# Designing a minibinder for a transferase hexapeptide repeat protein

The target is a transferase hexapeptide repeat protein from Bacteriovoracales.

Target sequence: MGIGKDTEIRIFNKQKNHISVSFGKGCWVGKRVSLTTTGSQKISLGDNSSIQDGTHLIGDIEIGSNVLFAPNVFASSGTHIFKEEPMMPIKHQDAKYSHIKDKYNKKIKIGDDVWIGTGTYISQGVTIETGVIIGANSVITKDIPSYSIVVGNNKIIGNRKDM

Starting binder: MKEEGKLDKTKNSKILVKGGGYILAIIYEDGKLTFAVLDDDDDSDDDFEAVVRIIDDDDDDLRYLVIDLNDDN

The predicted pose of the binder on its target:
Amino acid sequence: MGIGKDTEIRIFNKQKNHISVSFGKGCWVGKRVSLTTTGSQKISLGDNSSIQDGTHLIGDIEIGSNVLFAPNVFASSGTHIFKEEPMMPIKHQDAKYSHIKDKYNKKIKIGDDVWIGTGTYISQGVTIETGVIIGANSVITKDIPSYSIVVGNNKIIGNRKDM
Amino acid sequence: MKEEGKLDKTKNSKILVKGGGYILAIIYEDGKLTFAVLDDDDDSDDDFEAVVRIIDDDDDDLRYLVIDLNDDN
Repeated sequence: MGIGKDTEIRIFNKQKNHISVSFGKGCWVGKRVSLTTTGSQKISLGDNSSIQDGTHLIGDIEIGSNVLFAPNVFASSGTHIFKEEPMMPIKHQDAKYSHIKDKYNKKIKIGDDVWIGTGTYISQGVTIETGVIIGANSVITKDIPSYSIVVGNNKIIGNRKDM
Repeated sequence: MKEEGKLDKTKNSKILVKGGGYILAIIYEDGKLTFAVLDDDDDSDDDFEAVVRIIDDDDDDLRYLVIDLNDDN
């Protein structure tokens, strides 16, 4: 188990008797990685998975085994509140509606044997199934079926089963 | 207040940090690492914020994970 310098585990939590962050056997975490949970949220990383330098994971994120995060990936299960009073400034909506922020939290699930390319953004509520490859600088806002090869904005360009 | 901990990676080991009516448990067991919030049986303030920063994992022995348990951000 290795964890690089200046990596932070950040827990903002009122939930007693709760596992906030867990790493399986043989995991590797690079430098300046940030894992952040609030309340009952949990970030879990399965066996033999790695998170490279500068990656930020925020919220409620379940990650399988043999997963490869390249550097500078961003994933968040949360969002700012912008739909309650759509013409109210978003910062004001966050303040006024902070008590229902859990309503807008949508868990991210990542299966086993997934490769996530550098600079990828992963949106709330996305399921990335087992065997997926995501190209560098991708924006993932939809569920990705197993063994897909994905680039850009949710663009499936192939499947590992056809290689 | 700064606090540093050494987590021994050659055996099952843990660090317990008390603060704000909660205990932060950092548990290394069977090659797994877990960060958990436990009940302190104290009825005091129920808000908890913790930032665990990795200071050093470059030791030649690779025996200790050295962490900064500063709750100041």

All structures and binding outcomes here are computed predictions, not assay measurements.

## 1. K9R, Y22F, L65A

How do these changes compare with the starting binder?

Computed binding goes up, and this variant becomes the baseline. Binder loop residue R9 keeps the hydrogen bond to target M1's backbone. Without a hydroxyl, F22 no longer bonds to target K14's backbone, and it also leaves K16. Binder L62 takes over L65's contact with target I3. These contacts do not explain the gain.

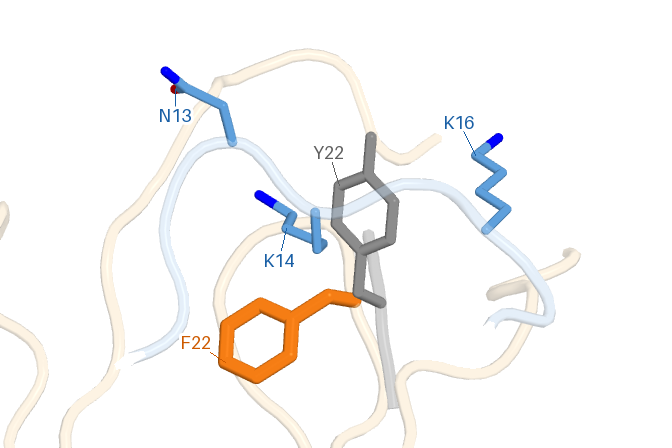
Y22F beside target N13, K14 and K16, with the old side chain gray, the new one orange and target residues blue. Throughout, dashed lines are the polar contacts of just the one model drawn; a bond that most other predictions lack is treated as absent in the text.

## 2. G19V, F22Y, R63F

What happens when tyrosine returns alongside two other strand changes?

The variant is predicted to boost binding and becomes the baseline. Y22 rests against target K16 instead of K14, while binder D47 regains a salt bridge to K14. Positions 19 and 63 have no lasting target contact before or after, so any contribution is probably indirect.

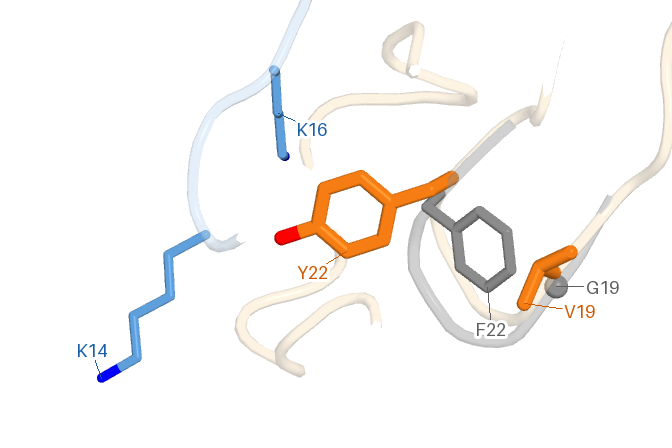
F22Y and G19V with target K14 and K16.

## 3. F48Q, V51L, V52S

What do three changes along binder strand 5 do?

Computed binding falls sharply, leaving no reliable pose. In the baseline, F48 lies against target I11 and N13, V51 meets E8 and R10, and V52 pairs backbones with I9. Polar glutamine and serine may weaken the hydrophobic support for this strand pairing.

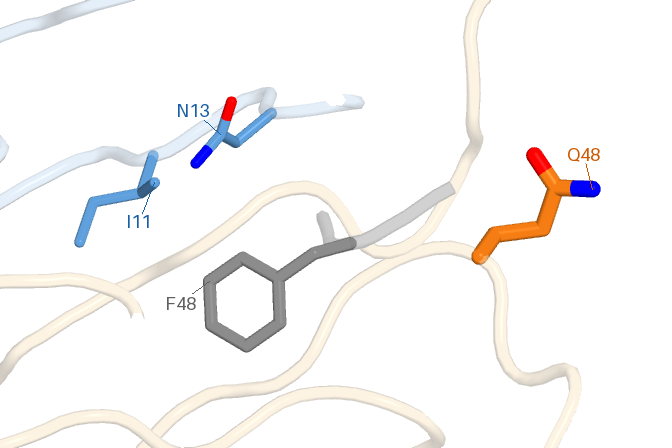
F48Q overlaid on the baseline's pose, with target I11 and N13.

## 4. L33Y, A50Q, R53E

How do two larger side chains and a charge reversal fare?

They are predicted to diminish binding greatly, and the binder's placement becomes uncertain. Baseline L33 nestles against target M1 and F23, A50 pairs with I11, and R53 forms a salt bridge with E8. Glutamate could repel E8, while the larger residues may crowd the interface.

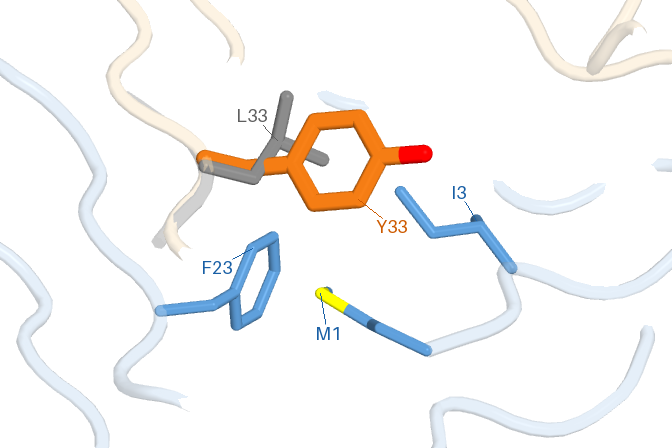
L33Y with target M1, I3 and F23.

## 5. D47N, F48A, L62A

What follows from removing a charge and trimming two side chains?

Computed binding goes down. Neutral N47 loses the salt bridge to target K14. A48 keeps its backbone bond to target N13 but loses the ring's packing on I11 and N13, and A62 no longer reaches I3. Any of these losses could contribute.

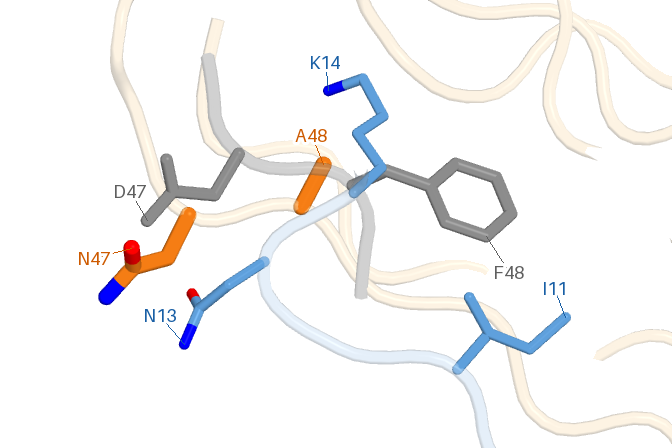
F48A and D47N with target I11, N13 and K14.

## 6. F35L, D42Y, D47Q

What is the effect of leucine in strand 4 plus two loop changes?

This combination is predicted to diminish binding. L35 keeps target I9 and gains I11, but lacks phenylalanine's packing against V21 and F23. Q47 touches target K14 without a salt bridge, and binder I54 loses its backbone bonds to D6 and T7. Y42's new backbone bond to target K16 apparently cannot compensate.

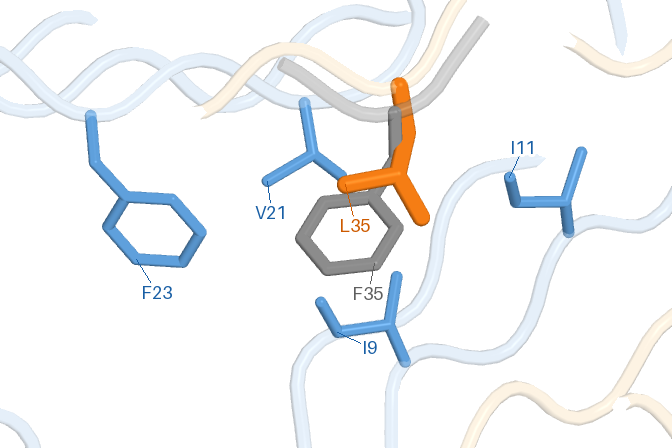
F35L with target I9, I11, V21 and F23.

## 7. Y22E, L38R, D41M

How does this redistribution of charge play out?

Computed binding drops steeply. E22 shifts from target K16 to K14 without forming a salt bridge, and binder D47 loses its own bridge to K14. Position 38 still only grazes target N17, and 41 still makes no lasting contact. Disruption around the lysine loop may contribute, but hardly explains so large a fall.

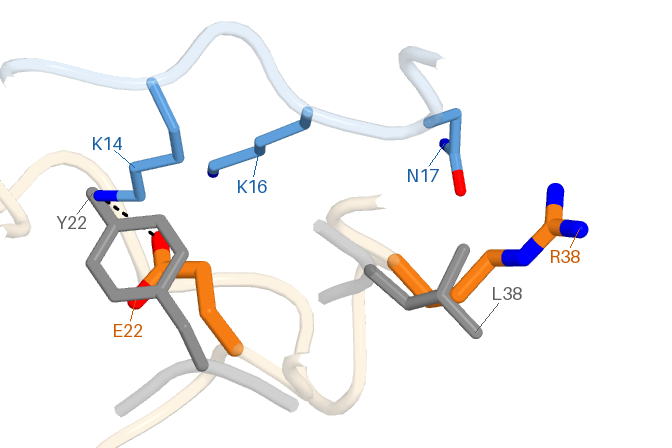
Y22E and L38R with target K14, K16 and N17.

## 8. A36V, F48Y, D57W

What does added bulk in strands 4 and 5 do?

Computed binding declines. V36 meets target I19 as alanine did. Y48 keeps its backbone bond to target N13 but stops packing on I11 and N13, perhaps because its hydroxyl fits poorly. W57 trades a hydrogen bond to target I3 for contact with G2 and W28, and binder D39 loses its salt bridge to K16.

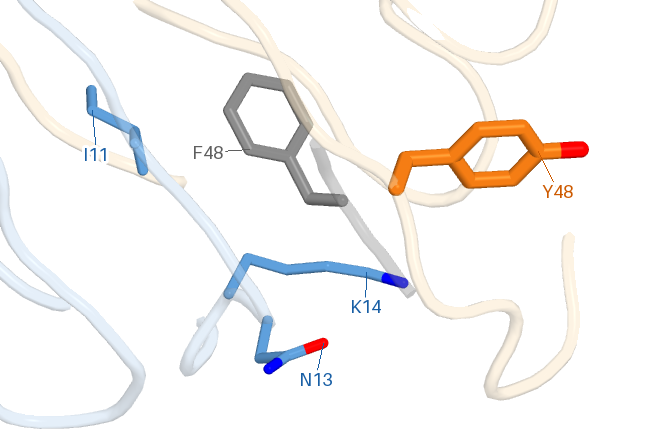
F48Y with target I11, N13 and K14.

## 9. T34D, F48Y, E49V

How does Y48 fare with different partners?

This variant is predicted to diminish binding. D34 stays against target I19 and adds a hydrogen bond to S22, while V49 retains contact with F12. Y48 only brushes target I11, F12 and N13. Poor packing in both tyrosine variants suggests that phenylalanine fits better, though neither isolates the change.

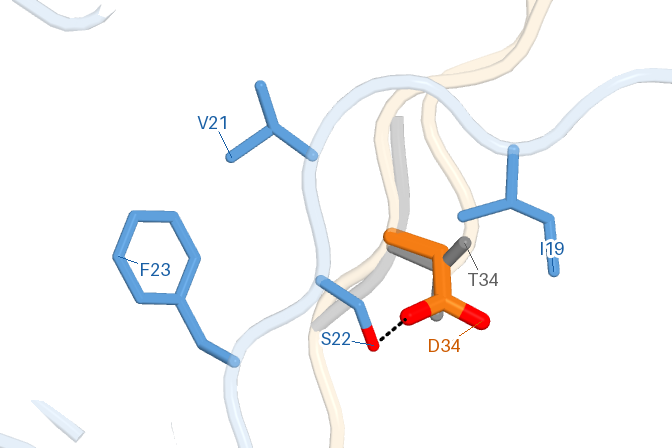
T34D with target I19, V21, S22 and F23.

## 10. D30W, T34G, R53H

What comes of one loop change and two strand changes?

Computed binding plunges, with no dependable pose. Baseline D30 merely skims target K25, whereas T34 rests on I19 and R53 pairs with E8. Glycine may loosen strand 4, and shorter, mostly neutral histidine is unlikely to preserve the salt bridge.

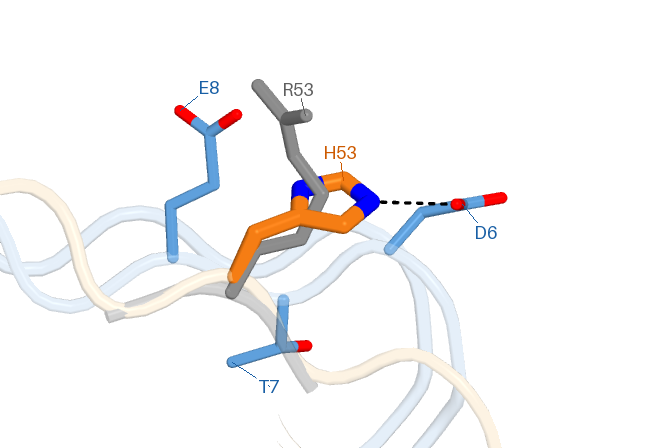
R53H with target D6, T7 and E8.

## 11. K32S, V51K, V52K

What happens when strand 4 loses a lysine and strand 5 gains two?

The changes are predicted to diminish binding severely, and the pose is unresolved. Baseline K32 lies along target G24 and K25, a reach serine probably lacks. Replacing strand-favoring valines with lysines may put charge near target R10 and hydrophobic I9.

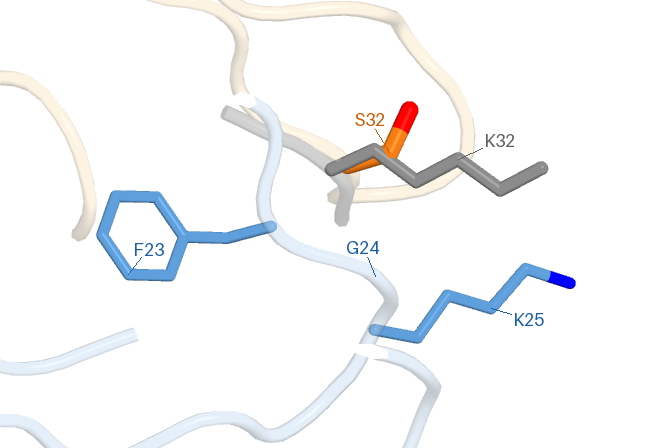
K32S with target F23, G24 and K25.

## 12. T34Y, V52H, I54L

What does replacing three beta-branched residues do?

Computed binding goes far down, without a trustworthy pose. Baseline T34 contacts target I19, V52 pairs with I9, and I54 covers I3, G4 and T7. Branching next to the backbone favors strands, so losing it may undermine the pairing, and the new rings may also clash.

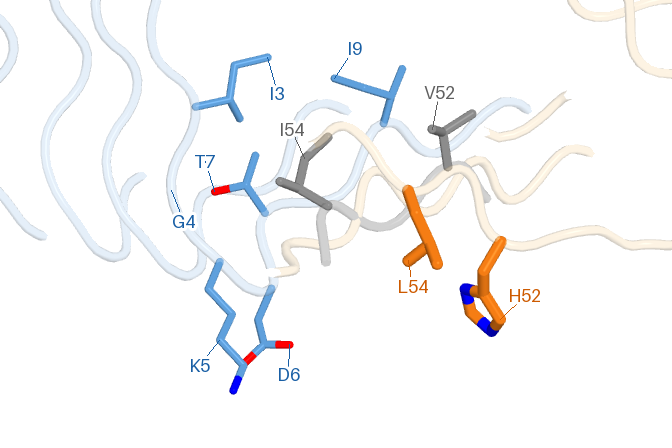
I54L and V52H overlaid on the baseline's pose, with target I3, G4, K5, D6, T7 and I9.

## 13. A50S, I54A, L62I

How do these changes in strands 5 and 6 fare?

They are predicted to diminish binding substantially. S50 and A54 retain their backbone bonds, and I62 still touches target I3. However, A54 gives up packing on target I3, G4 and T7, and binder F48 loses I11. Backbone pairing alone seems insufficient here.

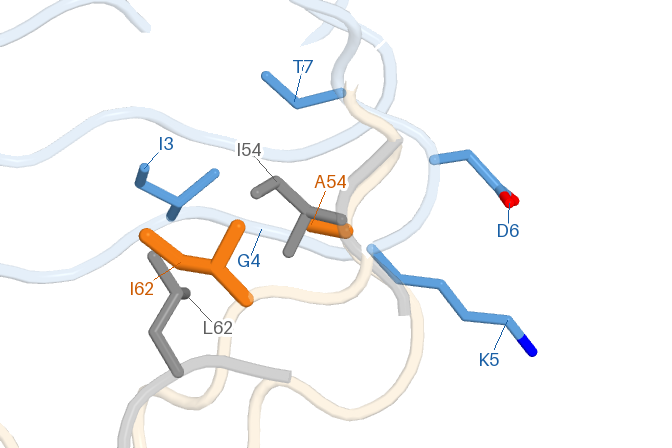
I54A and L62I with target I3, G4, K5, D6 and T7.

## 14. G31W, L33F, D57L

What results from three larger or more hydrophobic side chains?

Computed binding decreases greatly, and no pose is convincing. Tryptophan may strain the binder loop where G31 skirts target G24 to G26. Phenylalanine may overfill L33's place beside target M1 and F23, and leucine cannot supply D57's side-chain hydrogen bond to I3.

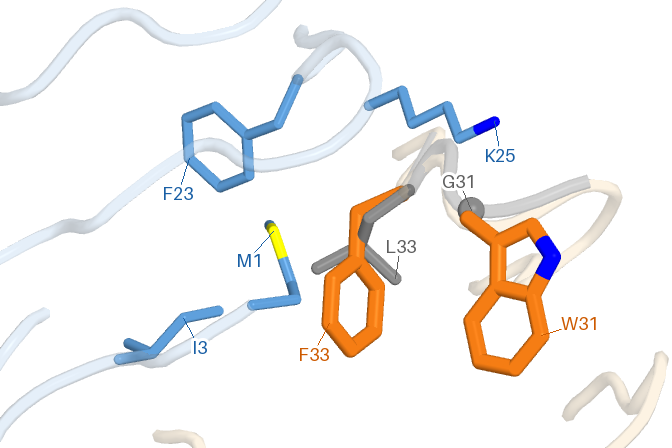
L33F and G31W with target M1, I3, F23 and K25.

## 15. F35L, D39K, D57N

How does L35 behave when two aspartates are also replaced?

Computed binding goes down steeply. L35 again lacks packing on target V21 and F23, and N57 loses the bond to I3. K39 gains a backbone bond to target N17 but replaces the K16 salt bridge with a meeting of like charges, which plausibly deepens the loss.

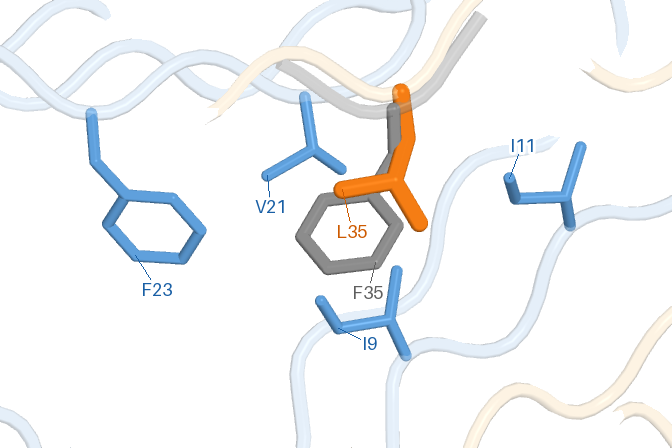
F35L with target I9, I11, V21 and F23.

## 16. R9K, L24F, A50P

What do a loop lysine, a new ring and a strand proline do?

They are predicted to diminish binding. F24 and P50 both press against target I11, but binder F48 loses I11 and its backbone bond to N13. K9 no longer bonds to target M1. Proline keeps a backbone bond to I11 yet may distort the neighboring pairing.

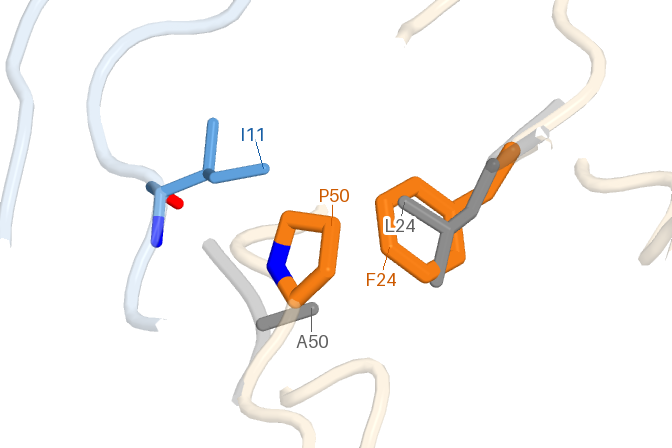
A50P and L24F with target I11.

## What the target wants from a binder

The best design is variant 2, which carries K9R, G19V, R63F and L65A, with Y22 restored. Its predicted binding is far better than the starting binder's, and its modelled interface is confident.

Final binder: MKEEGKLDRTKNSKILVKVGGYILAIIYEDGKLTFAVLDDDDDSDDDFEAVVRIIDDDDDDLFYAVIDLNDDN

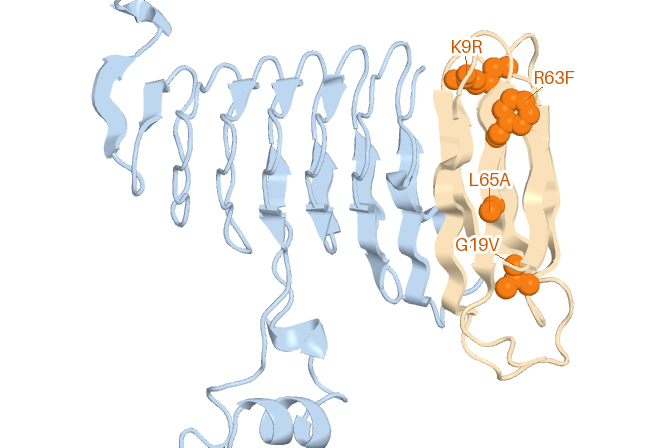
The final complex, with the target pale blue, the binder pale orange and side chains that differ from the start as orange spheres.

The predictions favor two binder strands pairing with target strands: positions 33 to 37 along target N17 to F23, and 48 to 54 along D6 to N13. Since changes came in groups, individual preferences are inferences.

The favored hydrophobic residues are leucine at 33 against target M1 and F23, phenylalanine at 35 against I9, V21 and F23, phenylalanine at 48 against I11, and isoleucine at 54 against I3. Small A50 and beta-branched T34, V51 and V52 appear to suit the paired strands.

Around them, the predictions favor acidic residues at 39 and 47 for target K16 and K14, arginine at 53 for E8, and hydrogen bonds from R9 and D57 to the backbones of target M1 and I3. They argue against removing or reversing those charges, shrinking the hydrophobic anchors, adding rings at 33 or a hydroxyl at 48, and putting glycine, proline or polar replacements in the middle of the paired strands.